Nanobody edits against a CYTH domain-containing protein

The target is a CYTH domain-containing protein from unclassified Acidobacteriota.

Target sequence, possibly a single domain: MTTSLRAVISAEICAKLKALGYARSNRIRLYGEEYEVVSDPFGKDDGVAVEVTTAKERTPRTLKLPKMILRMVSQSRKAA

Starting nanobody, numbered sequentially: EVQLVESGGGLVQPGGSLRLSCAASDYTFRIDVMGWYRQAPGKGREFVAAITWFGSIKYADSVKGRFTISRDNSKNTVYLQMNSLRAEDTAVYYCAALVYSGSYKTYWGQGTQVTVSS

Folding the sequences together gives this model.
């Protein structure tokens, strides 16, 4: 069983998250708040993050994406 | 606690259409992501589609062009319009909701059977 670093931070996972709107110039809602995304997704530690701003804080900061969202966009391999 | 109720499943011929609905029962909470998964007999649970609060959408490759996900945020309801159905779409379809209340939880519906058969 290899839930490898590749599965967590792979370019494929970042592309799927980008397609789901976690991407530059989009508005998103996470952690009970709304953000403007100012970067595309990138690997950070053992997960994926974006840079964001809010109406109250215009200085960009790193926002880690919840692991549940990473799991949501990851598909199981077919049994074959 | 959020409860999800699916409806709209049934038996349909190949090439036919079905529309699934899933309503969150209790609250005016903003649900960050809603989506659909499916599980056919003898297979693992498979991602079908997801939609974010602001309407960004991801489909599994196997359903692109045939299925359409949408949501009505005022009703905390997600829909799946399934067109051009094929036998391989036969599965139990599960609604999922990703909700933040101090931490993230994923809530699942009980599932609705979709059967595509002659």
């Amino acid at each position: 069983m290899t839930t490898s670093l590749r599965a967590v931070i792979s370019a494929e996972i970042c592309a799927k998250l980008k397609a789901l709107g976690y991407a530059r110039s989009n508005r998103i809602r996470l952690y009970g708040e709304e953000y403007e995304v100012v970067s595309d997704p990138f690997g950070k530690d053992d997960g994926v993050a974006v840079e964001v701003t809010t109406a109250k804080e215009r200085t960009p900061r790193t926002l880690k994406l919840p692991k549940m969202i990473l799991r949501m966009v990851s598909q199981s391999r077919k049994a074959a | 606690e959020v409860q999800l109720v699916e409806s709209g499943g049934g038996l349909v011929q190949p090439g036919g259409s079905l529309r699934l609905s899933c309503a969150a029962s209790d609250y005016t909470f903003r649900i960050d992501v809603m989506g659909w998964y499916r599980q056919a007999p003898g297979k693992g649970r498979e991602f079908v589609a997801a939609i974010t609060w602001f309407g960004s959408i991801k489909y599994a490759d196997s359903v692109k062009g045939r299925f359409t996900i949408s949501r009505d945020n005022s009703k905390n309801t997600v829909y799946l319009q399934m067109n051009s159905l094929r036998a391989e779409d036969t599965a139990v379809y599960y609604c999922a909701a990703l909700v933040y209340s101090g931490s993230y939880k994923t809530y699942w519906g009980q599932g609705t059977q979709v059967t595509v058969s002659s």

All structures are computed models, and the binding outcomes drawn from them are predictions, not measurements.

(1) The edit p.Ser56Glu sharply decreases predicted affinity relative to the starting nanobody, which remains the incumbent. Binder Ser56, in the CDR2 loop, rests against target Leu20. The variant cannot be placed reliably, perhaps because a longer, charged side chain is costly to bury beside leucine.

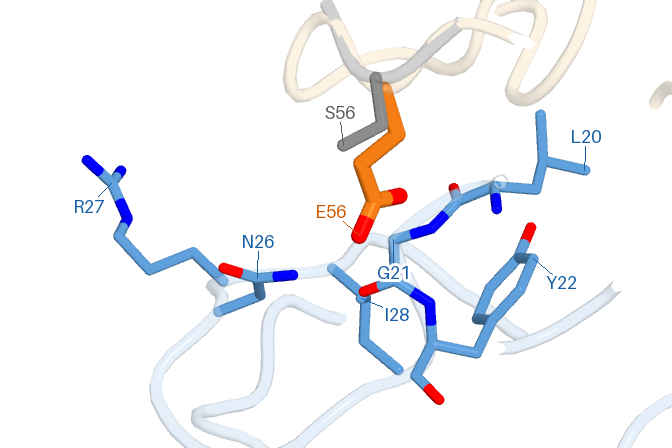
The p.Ser56Glu edit overlaid on the earlier pose near target Leu20, Gly21 and Tyr22, with the old side chain gray, the new one orange and target residues blue. Dashes in these pictures mark polar contacts in a single prediction; the description keeps to bonds found in a majority of the models.

(2) With p.Arg30Ile + p.Asp32Tyr, the predicted loss is large. Both original CDR1 residues touch target Arg29, the arginine bringing a like charge close and the aspartate forming a salt bridge. No dependable binding mode emerges. Losing the bridge may outweigh any relief of repulsion, although the edits are not separated.

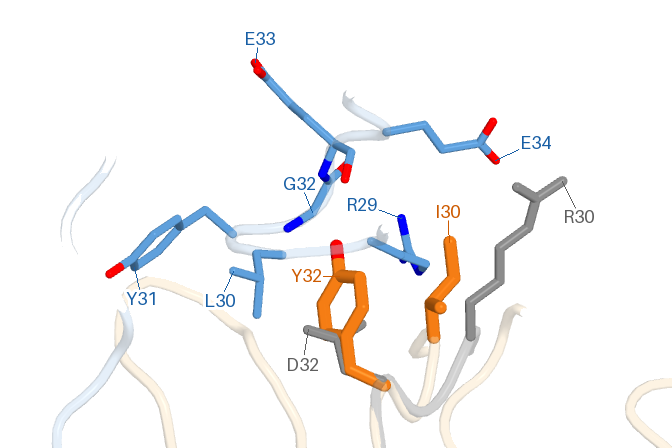
The p.Arg30Ile + p.Asp32Tyr edits overlaid on the earlier pose beside target Arg29 through Glu34.

(3) Combining p.Phe54Trp + p.Lys58Arg greatly decreases predicted affinity. Binder Phe54 lies against target strand residues Arg27, Ile28, Arg29 and Glu34, while binder Lys58 meets target Lys16. Both edits keep the chemical class but add bulk, so crowding is plausible, though the variant's placement is too uncertain to show it.

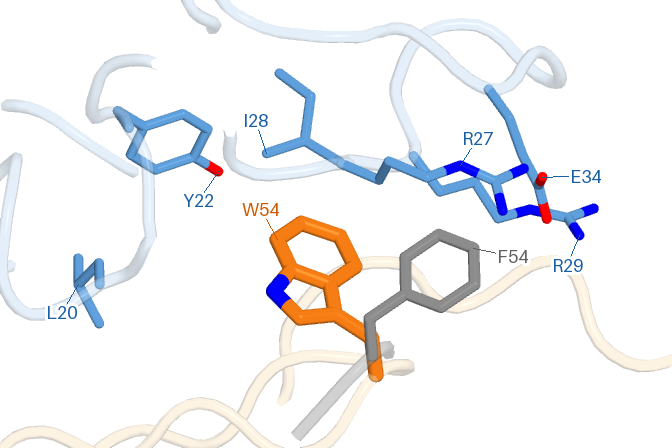
The p.Phe54Trp edit with target Arg27, Ile28, Arg29 and Glu34.

(4) The design carrying p.Ile57Leu shows a predicted loss. Either isomer only grazes target Ala19 and Leu20, and binder Ala50 gains contact with target Met72. These contacts do not explain the decrease.

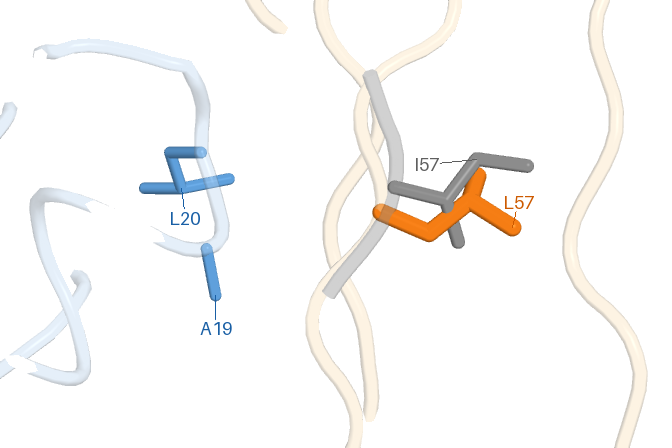
The p.Ile57Leu edit beside target Ala19 and Leu20.

(5) For p.Asp32Glu + p.Phe54Asn, predicted affinity decreases. Binder Glu32 touches target Arg29 and Leu30 and hydrogen-bonds to the backbone of Tyr31 and Gly32, but lacks the aspartate's salt bridge. Binder Asn54 trades broad aromatic packing for a hydrogen bond to the target Arg27 backbone. The nanobody shifts, and its Tyr37 leaves target Met72. The new polar contacts apparently fail to repay these losses.

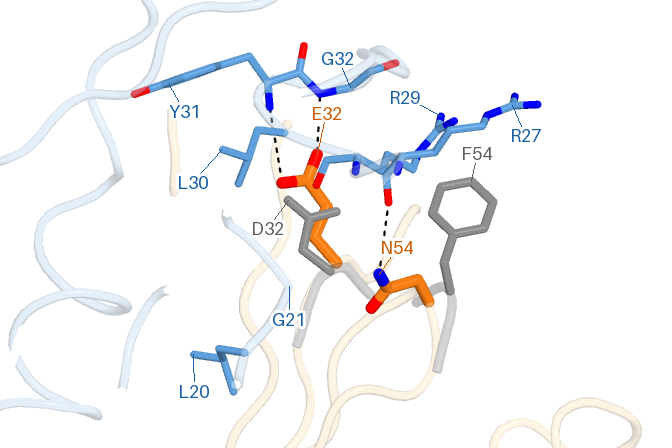
The p.Asp32Glu + p.Phe54Asn edits with target Arg27, Arg29, Tyr31 and Gly32.

(6) The pair p.Ser56Gly + p.Leu98Phe yields a predicted gain and becomes the incumbent. Binder Gly56 only brushes target Ala19 and Leu20. In CDR3, Phe98 contacts target Met68, where leucine touched both Met68 and Ile69. Target Met72 loses binder Tyr37 and gains binder Ala50. Glycine may ease a tight approach, and aromatic rings suit methionine, but neither edit can be credited alone.

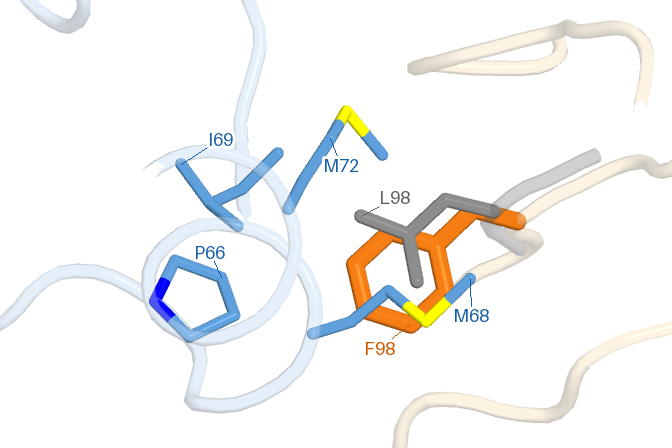
The p.Leu98Phe edit with target Pro66, Met68, Ile69 and Met72.

(7) With p.Arg30Lys + p.Val99Ile, predicted affinity increases, and both edits are carried forward. Like the arginine in design 6, binder Lys30 lies against the positively charged target Arg29 and forms a salt bridge with target Glu34. Binder position 99 has no consistent target contact before or after, so the contacts leave the gain unexplained.

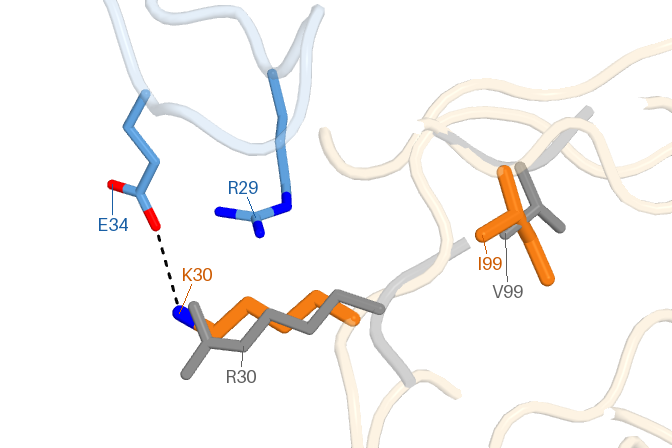
The p.Arg30Lys + p.Val99Ile edits, shown with target Arg29 and Glu34.

(8) The reversions p.Lys30Arg + p.Gly56Ser cause a large predicted loss. Binder position 30 keeps its partners, and Ser56 again presses against target Leu20. However, binder Ile57 loses a backbone hydrogen bond with target Ala19, and binder Asp32 loses its contact with target Leu30 and its bond to the Gly32 backbone. Serine may hold CDR2 away from the target helix, though arginine could also contribute.

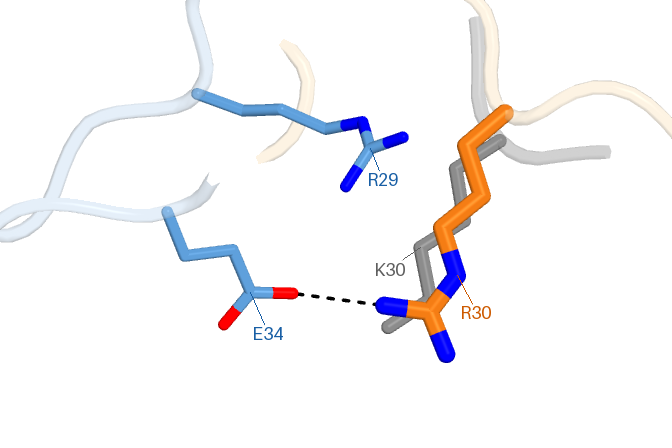
The p.Lys30Arg edit near target Arg29 and Glu34.

(9) Introducing p.Phe54Leu + p.Tyr104Arg decreases predicted affinity steeply. In the incumbent, Phe54 covers the target strands, while Tyr104 nestles against target Tyr31, Pro66 and Met68 and hydrogen-bonds to the Tyr31 backbone. The variant has no well-defined bound position. Removing both rings, and bringing charge to a largely nonpolar patch, probably undermines separate anchors at once.

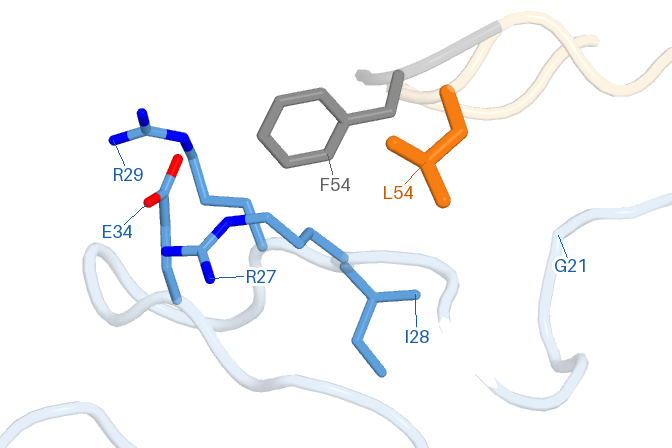
The p.Phe54Leu edit with target Arg27, Ile28, Arg29 and Glu34.

(10) The edits p.Lys30Trp + p.Lys58Met leave predicted affinity essentially unchanged, and design 7 stays the incumbent. Binder Met58 keeps contact with target Lys16 and Leu20 without the like charge, and also reaches Met72, Val73 and Ser76. Binder Asp61 gains a salt bridge to target Lys16 but nears the acidic Glu12. Binder Trp30 exchanges target Arg29 and Glu34 for Gly32, and binder Asp32 loses its bonds to the target backbone. Gains around CDR2 may cancel losses in CDR1.

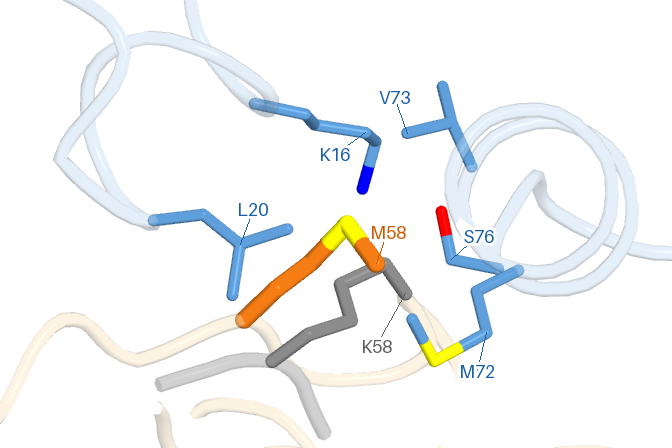
The p.Lys58Met edit among target Lys16, Leu20, Met72, Val73 and Ser76.

(11) For p.Asp32Gln + p.Trp53Asp, the predicted loss is large. The incumbent's Asp32 pairs with target Arg29 and bonds to the backbone of Tyr31 and Gly32, while its Trp53 lies along the same arginine. No trustworthy complex results, suggesting that a relocated negative charge cannot replace the original salt bridge and aromatic cover.

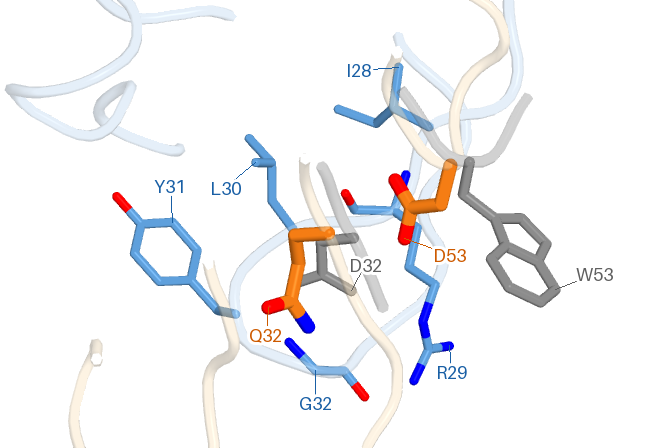
The p.Asp32Gln + p.Trp53Asp edits overlaid on the earlier pose near target Ile28 through Gly32.

(12) With p.Lys30His + p.Gly56Val, predicted affinity decreases greatly. The variant's position is unresolved, so the reasons are inferred. A mostly neutral histidine would poorly replace the lysine's salt bridge to target Glu34, and branched valine may not fit where glycine skims target Ala19, Leu20 and Gly21.

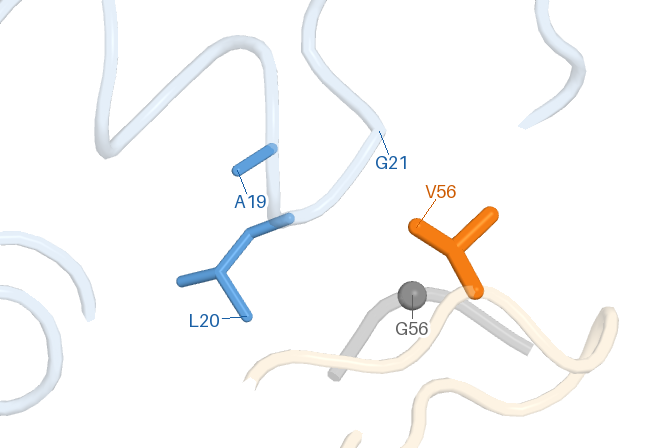
The p.Gly56Val edit beside target Ala19, Leu20 and Gly21.

(13) The single edit p.Lys58Asn increases predicted affinity and gives the new incumbent. Binder Lys58 touches target Leu20 and the like-charged Lys16, whereas Asn58 sits against target Leu20 and Met72. The backbone of binder Tyr59 now hydrogen-bonds to target Lys16, and binder Phe47 reaches target Ser76. Removing the repulsion probably lets this edge settle. That apparently outweighs binder Asp61 approaching target Glu12, and some lost packing by binder Asp32 and Phe98.

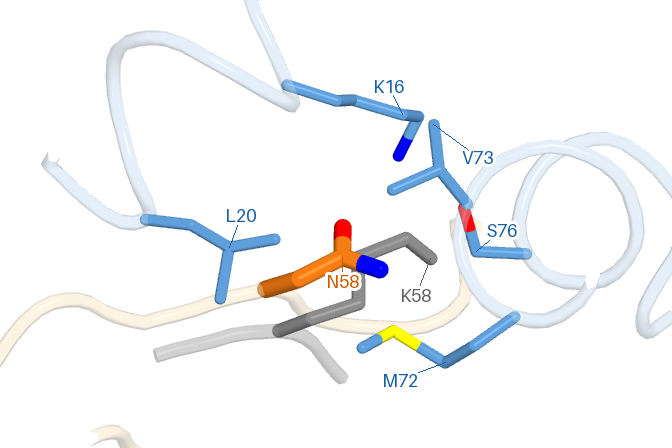
The p.Lys58Asn edit with target Lys16, Leu20 and Met72.

(14) The single edit p.Tyr104Asn produces a large predicted loss. The tyrosine spans target Tyr31, Pro66 and Met68 and bonds to the Tyr31 backbone, but asparagine scarcely reaches Tyr31. Binder Tyr100 picks up contacts in this region, while binder Asp32 loses packing with target Arg29 and its bond to Tyr31. A short amide seems unable to fill the space occupied by the ring.

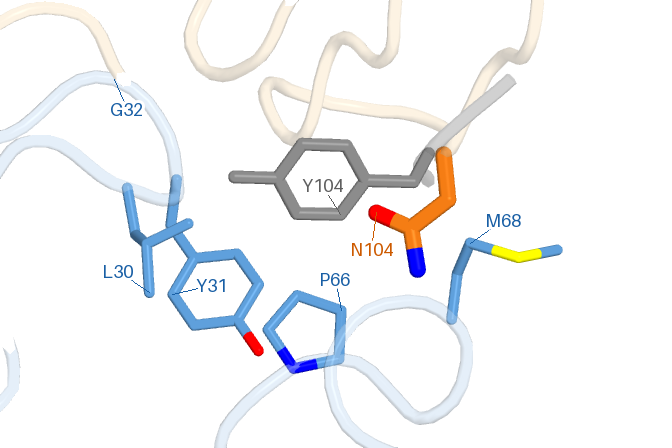
The p.Tyr104Asn edit near target Tyr31, Pro66 and Met68.

(15) Together, p.Phe98Gln + p.Tyr100Leu sharply decrease predicted affinity. Binder Gln98 retains target Met68 but not Ile69, and binder Leu100 meets target Gly32 instead of Tyr31. The nanobody moves, and its Phe47, Asn58 and Tyr59 lose contacts gained in design 13. The CDR3 rings may therefore help orient the whole interface.

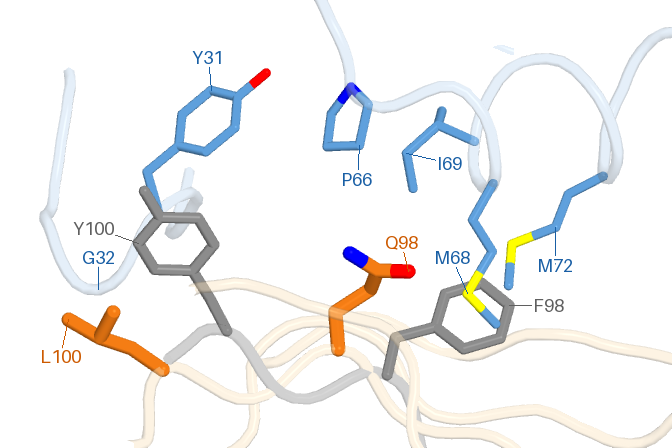
The p.Phe98Gln + p.Tyr100Leu edits with target Tyr31, Gly32, Met68 and Ile69.

(16) With p.Gly56Ser + p.Asn58Leu, predicted affinity holds about level, and the incumbent is retained. Binder Ser56 leans on target Leu20, and binder Leu58 extends beyond target Leu20 and Met72 to Lys16, Val73 and Ser76. Binder Tyr59 loses its hydrogen bond to target Lys16. Wider nonpolar packing may offset that loss and any cost of serine.

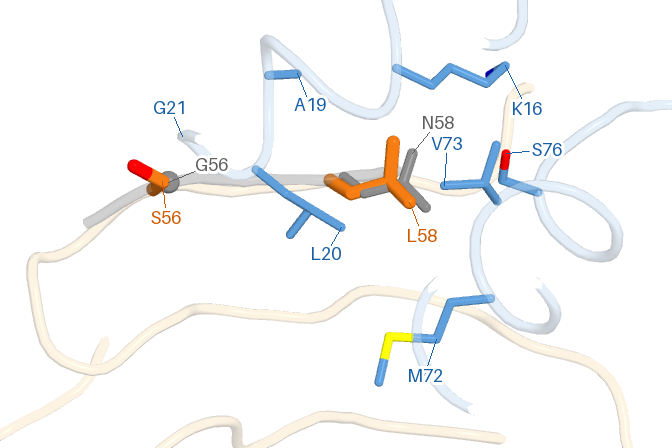
The p.Gly56Ser + p.Asn58Leu edits with target Lys16, Leu20, Met72 and Val73.

(17) The combination p.Phe54Leu + p.Asn58Phe brings a large predicted loss. Binder Leu54 keeps target Arg27 and Ile28 but no longer reaches Arg29 or Glu34. Binder Phe58 contacts target Leu20, Ile69, Met72 and Val73, while binder Phe47 and Tyr59 lose target Ser76 and Lys16, respectively. Reduced strand coverage, excess bulk at binder position 58, or both could be responsible.

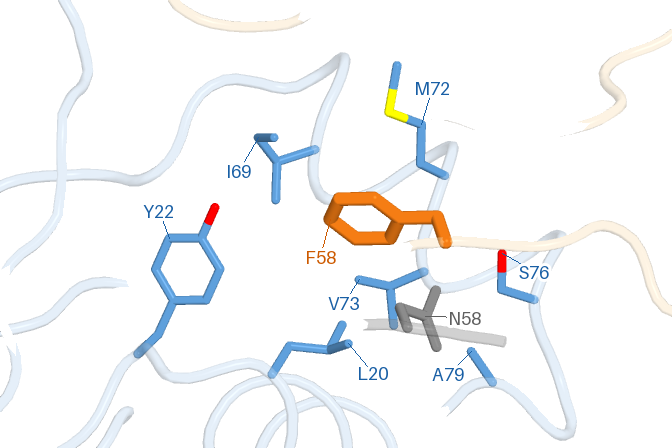
The p.Asn58Phe edit among target Leu20, Ile69, Met72 and Val73.

Design 13 is the best overall. It carries p.Arg30Lys + p.Ser56Gly + p.Lys58Asn + p.Leu98Phe + p.Val99Ile, with a confidently modeled interface and a large predicted gain over the start.

Final sequence: EVQLVESGGGLVQPGGSLRLSCAASDYTFKIDVMGWYRQAPGKGREFVAAITWFGGINYADSVKGRFTISRDNSKNTVYLQMNSLRAEDTAVYYCAAFIYSGSYKTYWGQGTQVTVSS

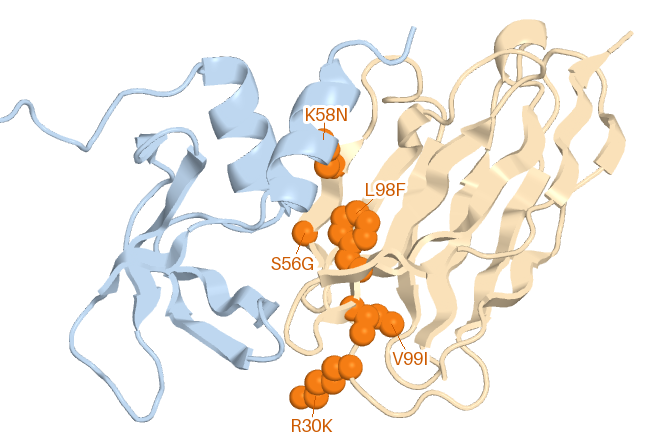
The final complex, with the target pale blue, the binder pale orange and side chains that differ from the start as orange spheres.

Against this target, the predictions favor aromatic side chains across the interface: binder Trp53 and Phe54 on the strands around target Arg29, binder Phe98 on target Met68 and Ile69, and binder Tyr100 and Tyr104 around target Tyr31. Every design that removes one of these rings loses predicted affinity, although only Tyr104 is tested alone. The models also favor binder Asp32, whose short acidic side chain engages both target Arg29 and the nearby backbone.

Near target Lys16 and Leu20, the predictions favor a neutral residue of modest size at binder position 58. Asparagine has the clearest support, while methionine and leucine appear tolerated in paired edits. Glycine appears safest at binder position 56, with serine acceptable in some settings. Binder Lys30 and Ile99 are supported only as a pair, and framework Phe47 and Asp61 complete the contact with the target helices. The predictions argue against a positive charge facing target Lys16, charged or branched side chains at binder position 56, and trading aromatic packing for small polar groups.